The target was an IclR family transcriptional regulator from Bordetella, possibly a single domain of it.

Target sequence: MASLSFQHPITLVRLACRSAIEELRERTGETSAFVLFIGYERLVQDFVIGQRLLSPNYQTWLRSPTHGSASGKLLLSTVPENNWVDLIGHEPYQAHTPSTITTYEEMVAEIQAIRRQHYCVSKNEGYEGVSAFGYPVVVLGKTVGCITLTVDSASLNESREAFLIEEMLRCVKSIQTVSGSLKLLHDWLF

Starting nanobody, numbered sequentially along the chain: QVQLVESGGGLVQAGGSLRLSCAASGRTGPFYMMAWFRQAPGKEREFVAAVLVSGSSSYADSVKGRFTISRDNAKNTVFLQMNSLKPEDTAVYYCAAFRDKEITLPGGGADYWGQGTQVTVSS

Modelled complex:
Amino acid sequence: MASLSFQHPITLVRLACRSAIEELRERTGETSAFVLFIGYERLVQDFVIGQRLLSPNYQTWLRSPTHGSASGKLLLSTVPENNWVDLIGHEPYQAHTPSTITTYEEMVAEIQAIRRQHYCVSKNEGYEGVSAFGYPVVVLGKTVGCITLTVDSASLNESREAFLIEEMLRCVKSIQTVSGSLKLLHDWLF
Amino acid sequence: QVQLVESGGGLVQAGGSLRLSCAASGRTGPFYMMAWFRQAPGKEREFVAAVLVSGSSSYADSVKGRFTISRDNAKNTVFLQMNSLKPEDTAVYYCAAFRDKEITLPGGGADYWGQGTQVTVSS
Repeated sequence: MASLSFQHPITLVRLACRSAIEELRERTGETSAFVLFIGYERLVQDFVIGQRLLSPNYQTWLRSPTHGSASGKLLLSTVPENNWVDLIGHEPYQAHTPSTITTYEEMVAEIQAIRRQHYCVSKNEGYEGVSAFGYPVVVLGKTVGCITLTVDSASLNESREAFLIEEMLRCVKSIQTVSGSLKLLHDWLF
Repeated sequence: QVQLVESGGGLVQAGGSLRLSCAASGRTGPFYMMAWFRQAPGKEREFVAAVLVSGSSSYADSVKGRFTISRDNAKNTVFLQMNSLKPEDTAVYYCAAFRDKEITLPGGGADYWGQGTQVTVSS
């Protein structure tokens, strides 16, 4: 019954998604990642580094606070408001930049917008000069994770943003061609 | 407490190979991500390669196809196999380790750094 080469559903999806995020990086030049949502945790499964580093300061890895990041706000959008305290605590939320959302009222509005548009943008909310995009990966009506792009904020304008969102949609659709692996992951998660 | 110790650096002719190792001590579980950075004289430290605890890896464009990063989670050790070395690969190579599973970008702000190992590629 058990295979000698058993592979966890997470591993299967990560391996199947590798070419999709490589293509996303090739087409956009930006750092691309596949992030899995397990419970209230965000787990980077794979990433492909973009054409240039986003920060010249080598002591600053981008720590990704839930309330100030694209993947974090996407995760929060899948969670009932009654449970938000378990992910981001009580307001005021820690301000990382002048653009960080720090109040419950602002976060409700942001999450409602994310639910309507089906993607998330975090502009300068975790670090000044760094913006991120998150596009959900949905299987059988459930968000299992997201694809992200992380970019230099100075590079953004309306046409660049639209291009990035369109390329992320292409990436997610490409991932959906591995629907068997995604279904196994969904069944394992839920 | 946590210490990272690099080894395997040295002098090599262009076109040659080296294998760097970095062993971590002072931690009982594997790091979420381990990485190599390098710094050439007069230049900023730059990303080379990273590997997640899962084995997934990513590379700077300048080293893709020539370098391979790998890790041994049981020994908390990361390796860098460097093939087809070029004079522009000459640098001090630093090992880095990252505890936080939510870090999605290498920006050089690792939780722990090694002291570095010199790699010199002669033409």

All structures and changes in binding described here came from computation, not from experiment.

## Mutant 1: position 102

Changing glutamate 102 to leucine in CDR3 left the predicted binding about level with the starting design, which remained the current lead. The glutamate had formed a salt bridge with the target's Arg42 but lay near the like-charged Glu41. Leucine rested against target Arg63 instead, and the binder's Lys101 lost its salt bridge to Glu41. Relief of repulsion and new packing may have offset the lost ion pairs.

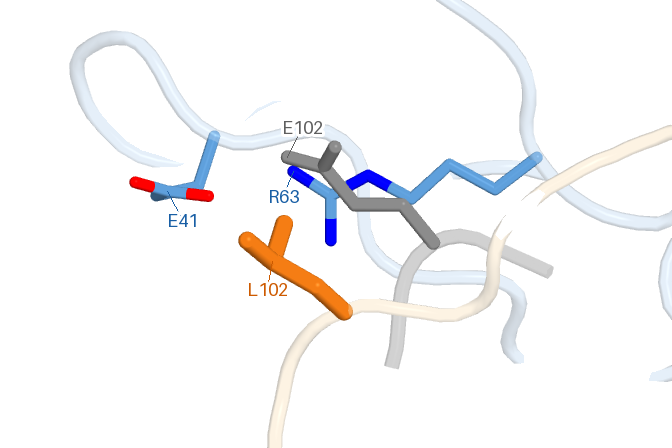
Glutamate 102 to leucine near target Glu41 and Arg63, with the old side chain gray, the new one orange and target residues blue. Here and below, any dashes link polar atoms that lie close in one sampled model; the description keeps to bonds found in a majority of the models.

## Mutant 2: positions 56 and 105

Serine 56 to leucine in CDR2, together with leucine 105 to glutamate in CDR3, scored far below the current lead. No reliable pose emerged. The serine had hydrogen-bonded to the target's Arg14 and Gln45 backbone, which a leucine side chain cannot do, while glutamate put a charge where leucine had lain against target Thr31 and Thr150. Either substitution could have been responsible.

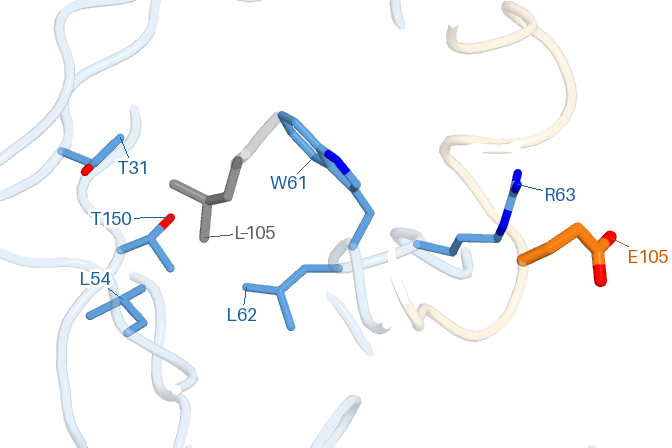
Leucine 105 to glutamate, laid onto the earlier pose near target Thr31, Leu62 and Thr150.

## Mutant 3: positions 102 and 108

Glutamate 102 to aspartate and glycine 108 to phenylalanine, both in CDR3, made no appreciable difference to the prediction. The shorter acid lost the salt bridge to target Arg42. Where glycine had only grazed the target, phenylalanine met its Ile49 and Leu53. A hydrophobic gain may have balanced an electrostatic loss, and neither substitution was kept.

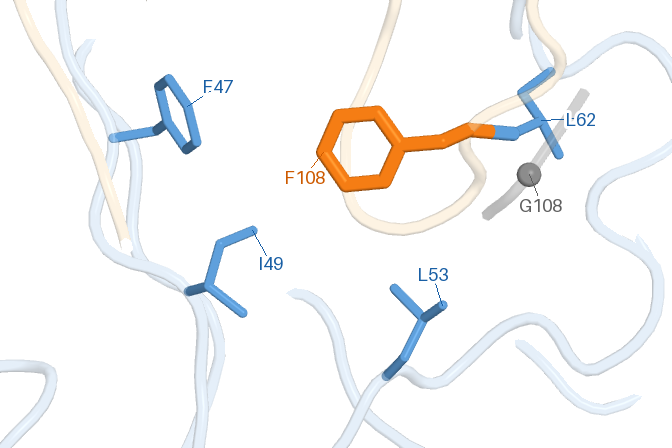
Glycine 108 to phenylalanine near target Phe47, Ile49 and Leu53.

## Mutant 4: positions 106 and 108

The CDR3 pair of proline 106 to glycine and glycine 108 to phenylalanine also scored level with the current lead. Phenylalanine took over the proline's contact with target Ile49, and the new glycine formed a backbone hydrogen bond with target Leu54. Target Arg63 switched salt-bridge partners from the binder's Asp111 to Glu102. The loop seemed to have traded contacts without net benefit.

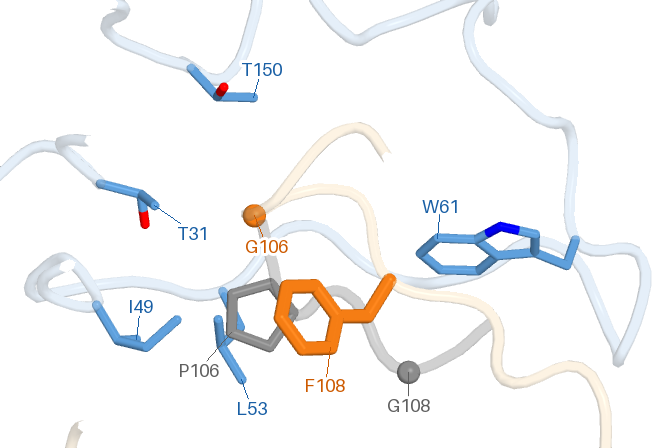
Proline 106 to glycine and glycine 108 to phenylalanine near target Ile49, Leu53 and Trp61.

## Mutant 5: positions 54 and 104

With serine 54 to threonine in CDR2 and threonine 104 to valine in CDR3, the modelled interaction stayed much the same. Both original residues had been marginal to the interface. The new threonine leaned on target Arg14 and the valine on target Trp61, but these small side chains perhaps buried too little extra surface to matter.

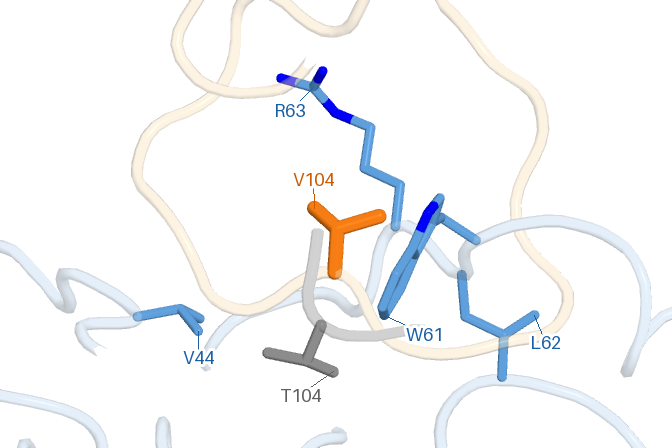
Threonine 104 to valine near target Val44, Trp61 and Leu62.

## Mutant 6: position 98

Phenylalanine 98 to serine in CDR3 came out ahead in the prediction and became the current lead. The ring had rested on target Trp61, whereas serine made no consistent contact, and the binder's Lys101 no longer packed against target Glu41. These losses did not explain the gain, although removing a bulky group may have let the loop settle more comfortably.

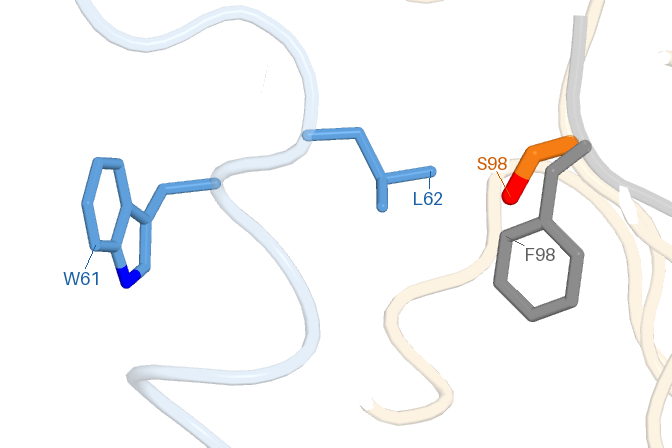
Phenylalanine 98 to serine near target Trp61 and Leu62.

## Mutant 7: position 52

Leucine 52 to threonine in CDR2 was strongly disfavored by the calculation. Both residues touched the target's Phe47, and the binder even added contacts, from Met33 to that ring and from Ser56 to target Asp46. The contacts therefore offered no clear explanation. A short, polar, β-branched side chain may have covered this hydrophobic part of the strand poorly.

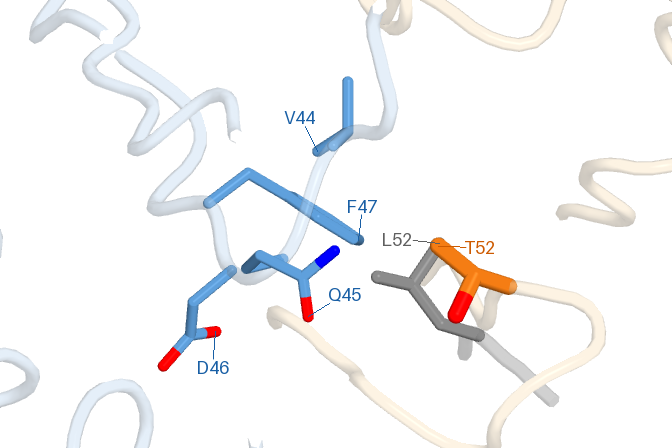
Leucine 52 to threonine beside target Val44, Gln45, Asp46 and Phe47.

## Mutant 8: positions 54 and 108

The modelled interaction grew stronger with serine 54 to phenylalanine in CDR2 and glycine 108 to phenylalanine in CDR3, and both were carried forward. Rings replaced residues that had scarcely reached the target: Phe54 lay against its Arg14 and Gln45, and Phe108 against its Leu54 and Thr150. The binder's Ala110 also gained a backbone hydrogen bond with target Trp61.

Greater surface burial was a plausible cause, since aromatic rings can pack along arginine and glutamine as well as nonpolar side chains. Neither substitution could be credited alone, and Phe108 had brought no net gain in its earlier pairings.

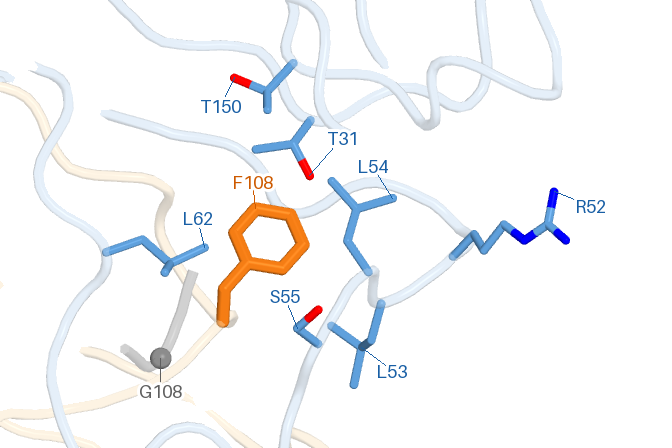
Glycine 108 to phenylalanine near target Thr31, Leu54 and Thr150.

## Mutant 9: positions 107 and 109

Glycine 107 to leucine and glycine 109 to leucine in CDR3 together scored below the current lead. Both glycines had been only lightly in touch with the target. Leu107 found no steady partner, and although Leu109 reached target Trp61, the binder's Met33 and Ser98 lost that residue and its Leu105 lost target Leu62. The added bulk appeared to displace existing packing.

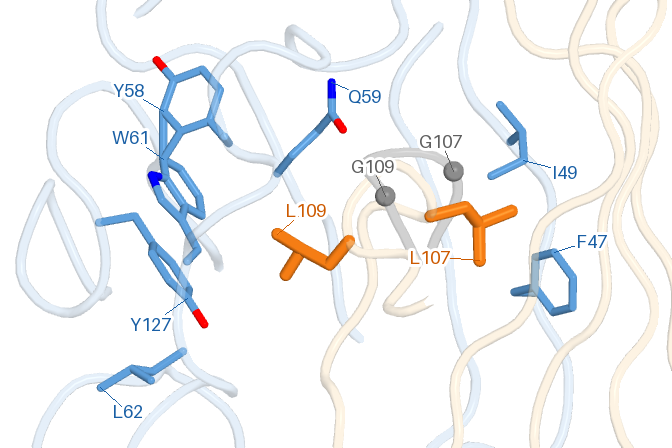
Glycine 107 to leucine and glycine 109 to leucine near target Ile49, Tyr58 and Trp61.

## Mutant 10: position 99

Arginine 99 to aspartate in CDR3 was neither favored nor disfavored by the calculation. Neither side chain engaged the target consistently, which probably explained the tolerance of a charge reversal. Other contacts shifted, with the binder's Lys101 exchanging its salt bridge to target Glu41 for packing on Leu43. Arginine was retained.

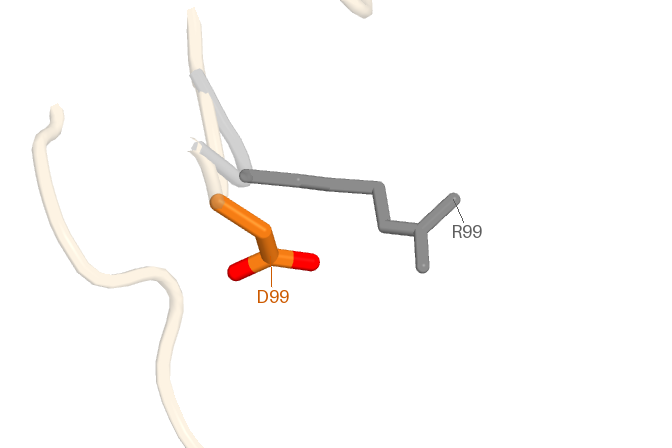
Arginine 99 to aspartate, with no target residue close enough to be drawn.

## Mutant 11: positions 58 and 108

Serine 58 to glutamine in CDR2, combined with phenylalanine 108 to proline in CDR3, came out far behind in the prediction. The pose shifted. Glutamine spread across target Phe47, Val48 and Ile49, while proline gave up the ring's contacts with target Leu54 and Thr150. The binder's Ala50, Leu52 and Ser56 each lost a hold on the target strand, suggesting that CDR2 had been unseated, though either substitution might have caused this.

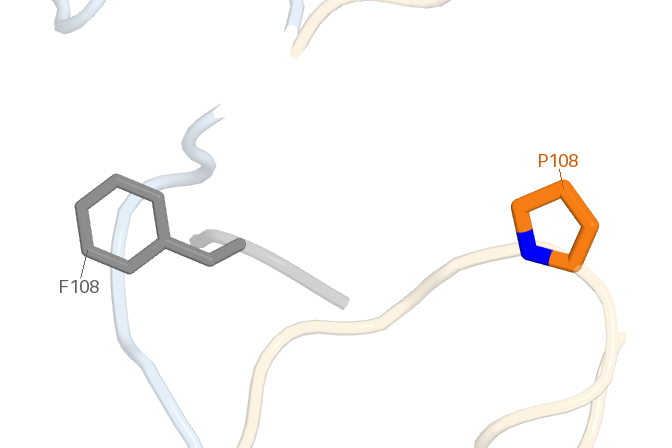
Phenylalanine 108 to proline, with no target residue close enough to be drawn.

## Mutant 12: position 58

On its own, serine 58 to glutamine made the modelled interaction much weaker, so it was sufficient for a large loss. Serine had sat against target Phe47 and hydrogen-bonded to the Ile49 backbone. Glutamine packed more widely but bonded to target Arg18 instead, and the binder's Ser56 lost its contacts with target Gln45 and Asp46. In both glutamine mutants, the longer side chain seemed to disturb the close fit of CDR2.

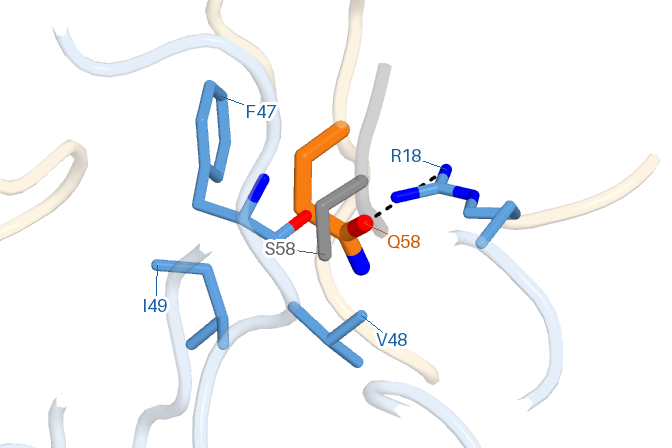
Serine 58 to glutamine near target Arg18, Phe47, Val48 and Ile49.

## Mutant 13: position 100

Aspartate 100 to glutamate in CDR3 scored about the same as the current lead. The longer acid lay against target Arg63 without keeping the salt bridge, and the binder's Phe108 picked up target Val130. That ion pair appeared to be replaceable, but the exchange offered no advantage.

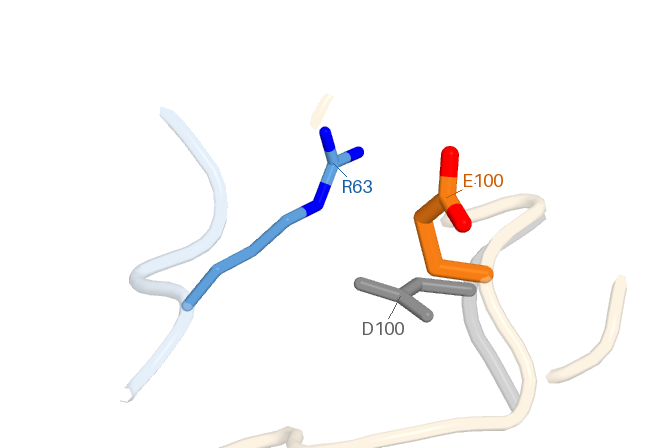
Aspartate 100 to glutamate beside target Arg63.

## Mutant 14: position 103

The prediction hardly moved for isoleucine 103 to leucine in CDR3. Isoleucine had packed against target Val35, Arg42 and Val44 and shared a backbone hydrogen bond with Ser64, whereas leucine only brushed the surface. The binder's Lys101 gained a contact with target Leu43, but it was unclear why the losses cost so little.

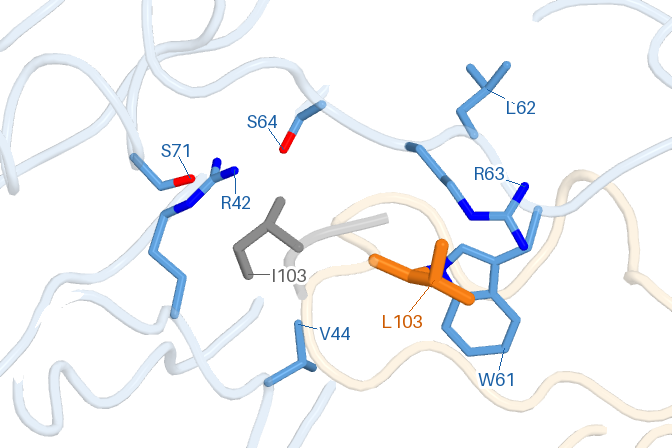
Isoleucine 103 to leucine near target Arg42, Val44 and Ser64.

## Mutant 15: position 109

Glycine 109 to leucine alone was disfavored by the calculation. The leucine settled against target Trp61 and Leu62, but the binder's Met33 and Ser98 again lost Trp61, and Ala110 lost its backbone hydrogen bond to it. Both mutants carrying Leu109 thus suggested that glycine left room, or allowed a backbone shape, that its neighbors needed.

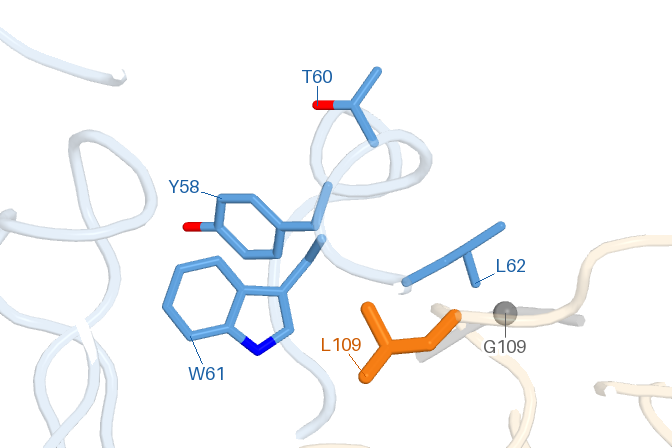
Glycine 109 to leucine near target Tyr58, Trp61 and Leu62.

## Mutant 16: positions 52 and 102

Leucine 52 to methionine in CDR2, with glutamate 102 to glycine in CDR3, scored above the current lead and replaced it. Methionine kept the contact with target Phe47 but not Val44, and glycine gave up the salt bridge to target Arg42. The binder's Thr104 now packed against Arg42 and formed a backbone hydrogen bond with target Leu62, although Ser56 loosened its hold on the strand. Glycine may have freed CDR3 to fit more closely, but the two substitutions were not tested separately.

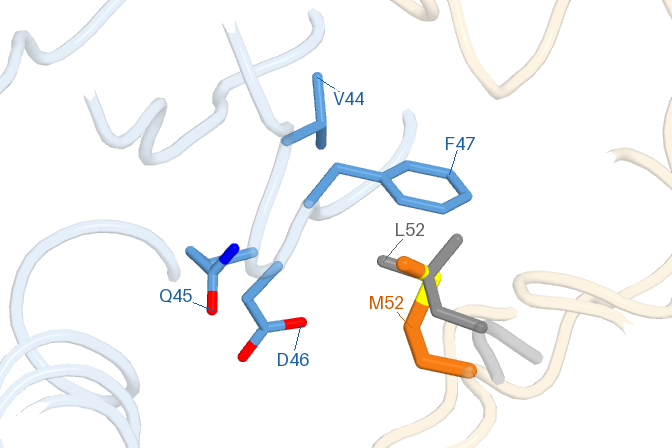
Leucine 52 to methionine beside target Val44, Gln45, Asp46 and Phe47.

## Requirements of the target

The best design carried Met52, Phe54, Ser98, Gly102 and Phe108. It scored far above the starting nanobody, and its interface was predicted with confidence.

Final sequence: QVQLVESGGGLVQAGGSLRLSCAASGRTGPFYMMAWFRQAPGKEREFVAAVMVFGSSSYADSVKGRFTISRDNAKNTVFLQMNSLKPEDTAVYYCAASRDKGITLPGFGADYWGQGTQVTVSS

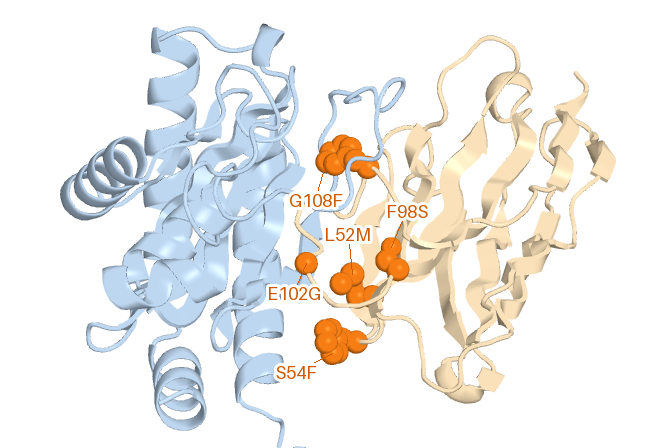
The final complex, with the target pale blue, the binder pale orange and side chains that differ from the start as orange spheres.

The predictions favored hydrophobic cover of the target's Phe47, supplied by the binder's Met33, Phe47, Ala50, Met52 and Pro106. In CDR3, Leu105 lay against target Trp61, Leu62 and Tyr127, while Phe108 reached target Thr31, Ile49, Leu54, Trp61 and Thr150. Aromatic rings at binder positions 54 and 108 were favored as a pair, the former resting on target Arg14.

Polar contacts accompanied this packing. The binder's Tyr32 and Ser58 bonded to the target backbone at Val44 and Ile49, Ser56 bonded to target Asp46, and Thr104 and Leu105 paired with the backbone of target Leu62. Binder Asp61 and Asp111 formed salt bridges with target Arg25 and Arg63, though side-chain changes at 99, 100 and 102 suggested that CDR3 charges mattered less than fit.

Overall, the calculations favored a long nonpolar side chain at binder position 52, serine at 58 and 98, and glycine at 109. They argued against threonine at 52, glutamine at 58, leucine at 109, and the combination of leucine at 56 with glutamate at 105, and they gave no reward for extra contacts that displaced those of neighboring residues.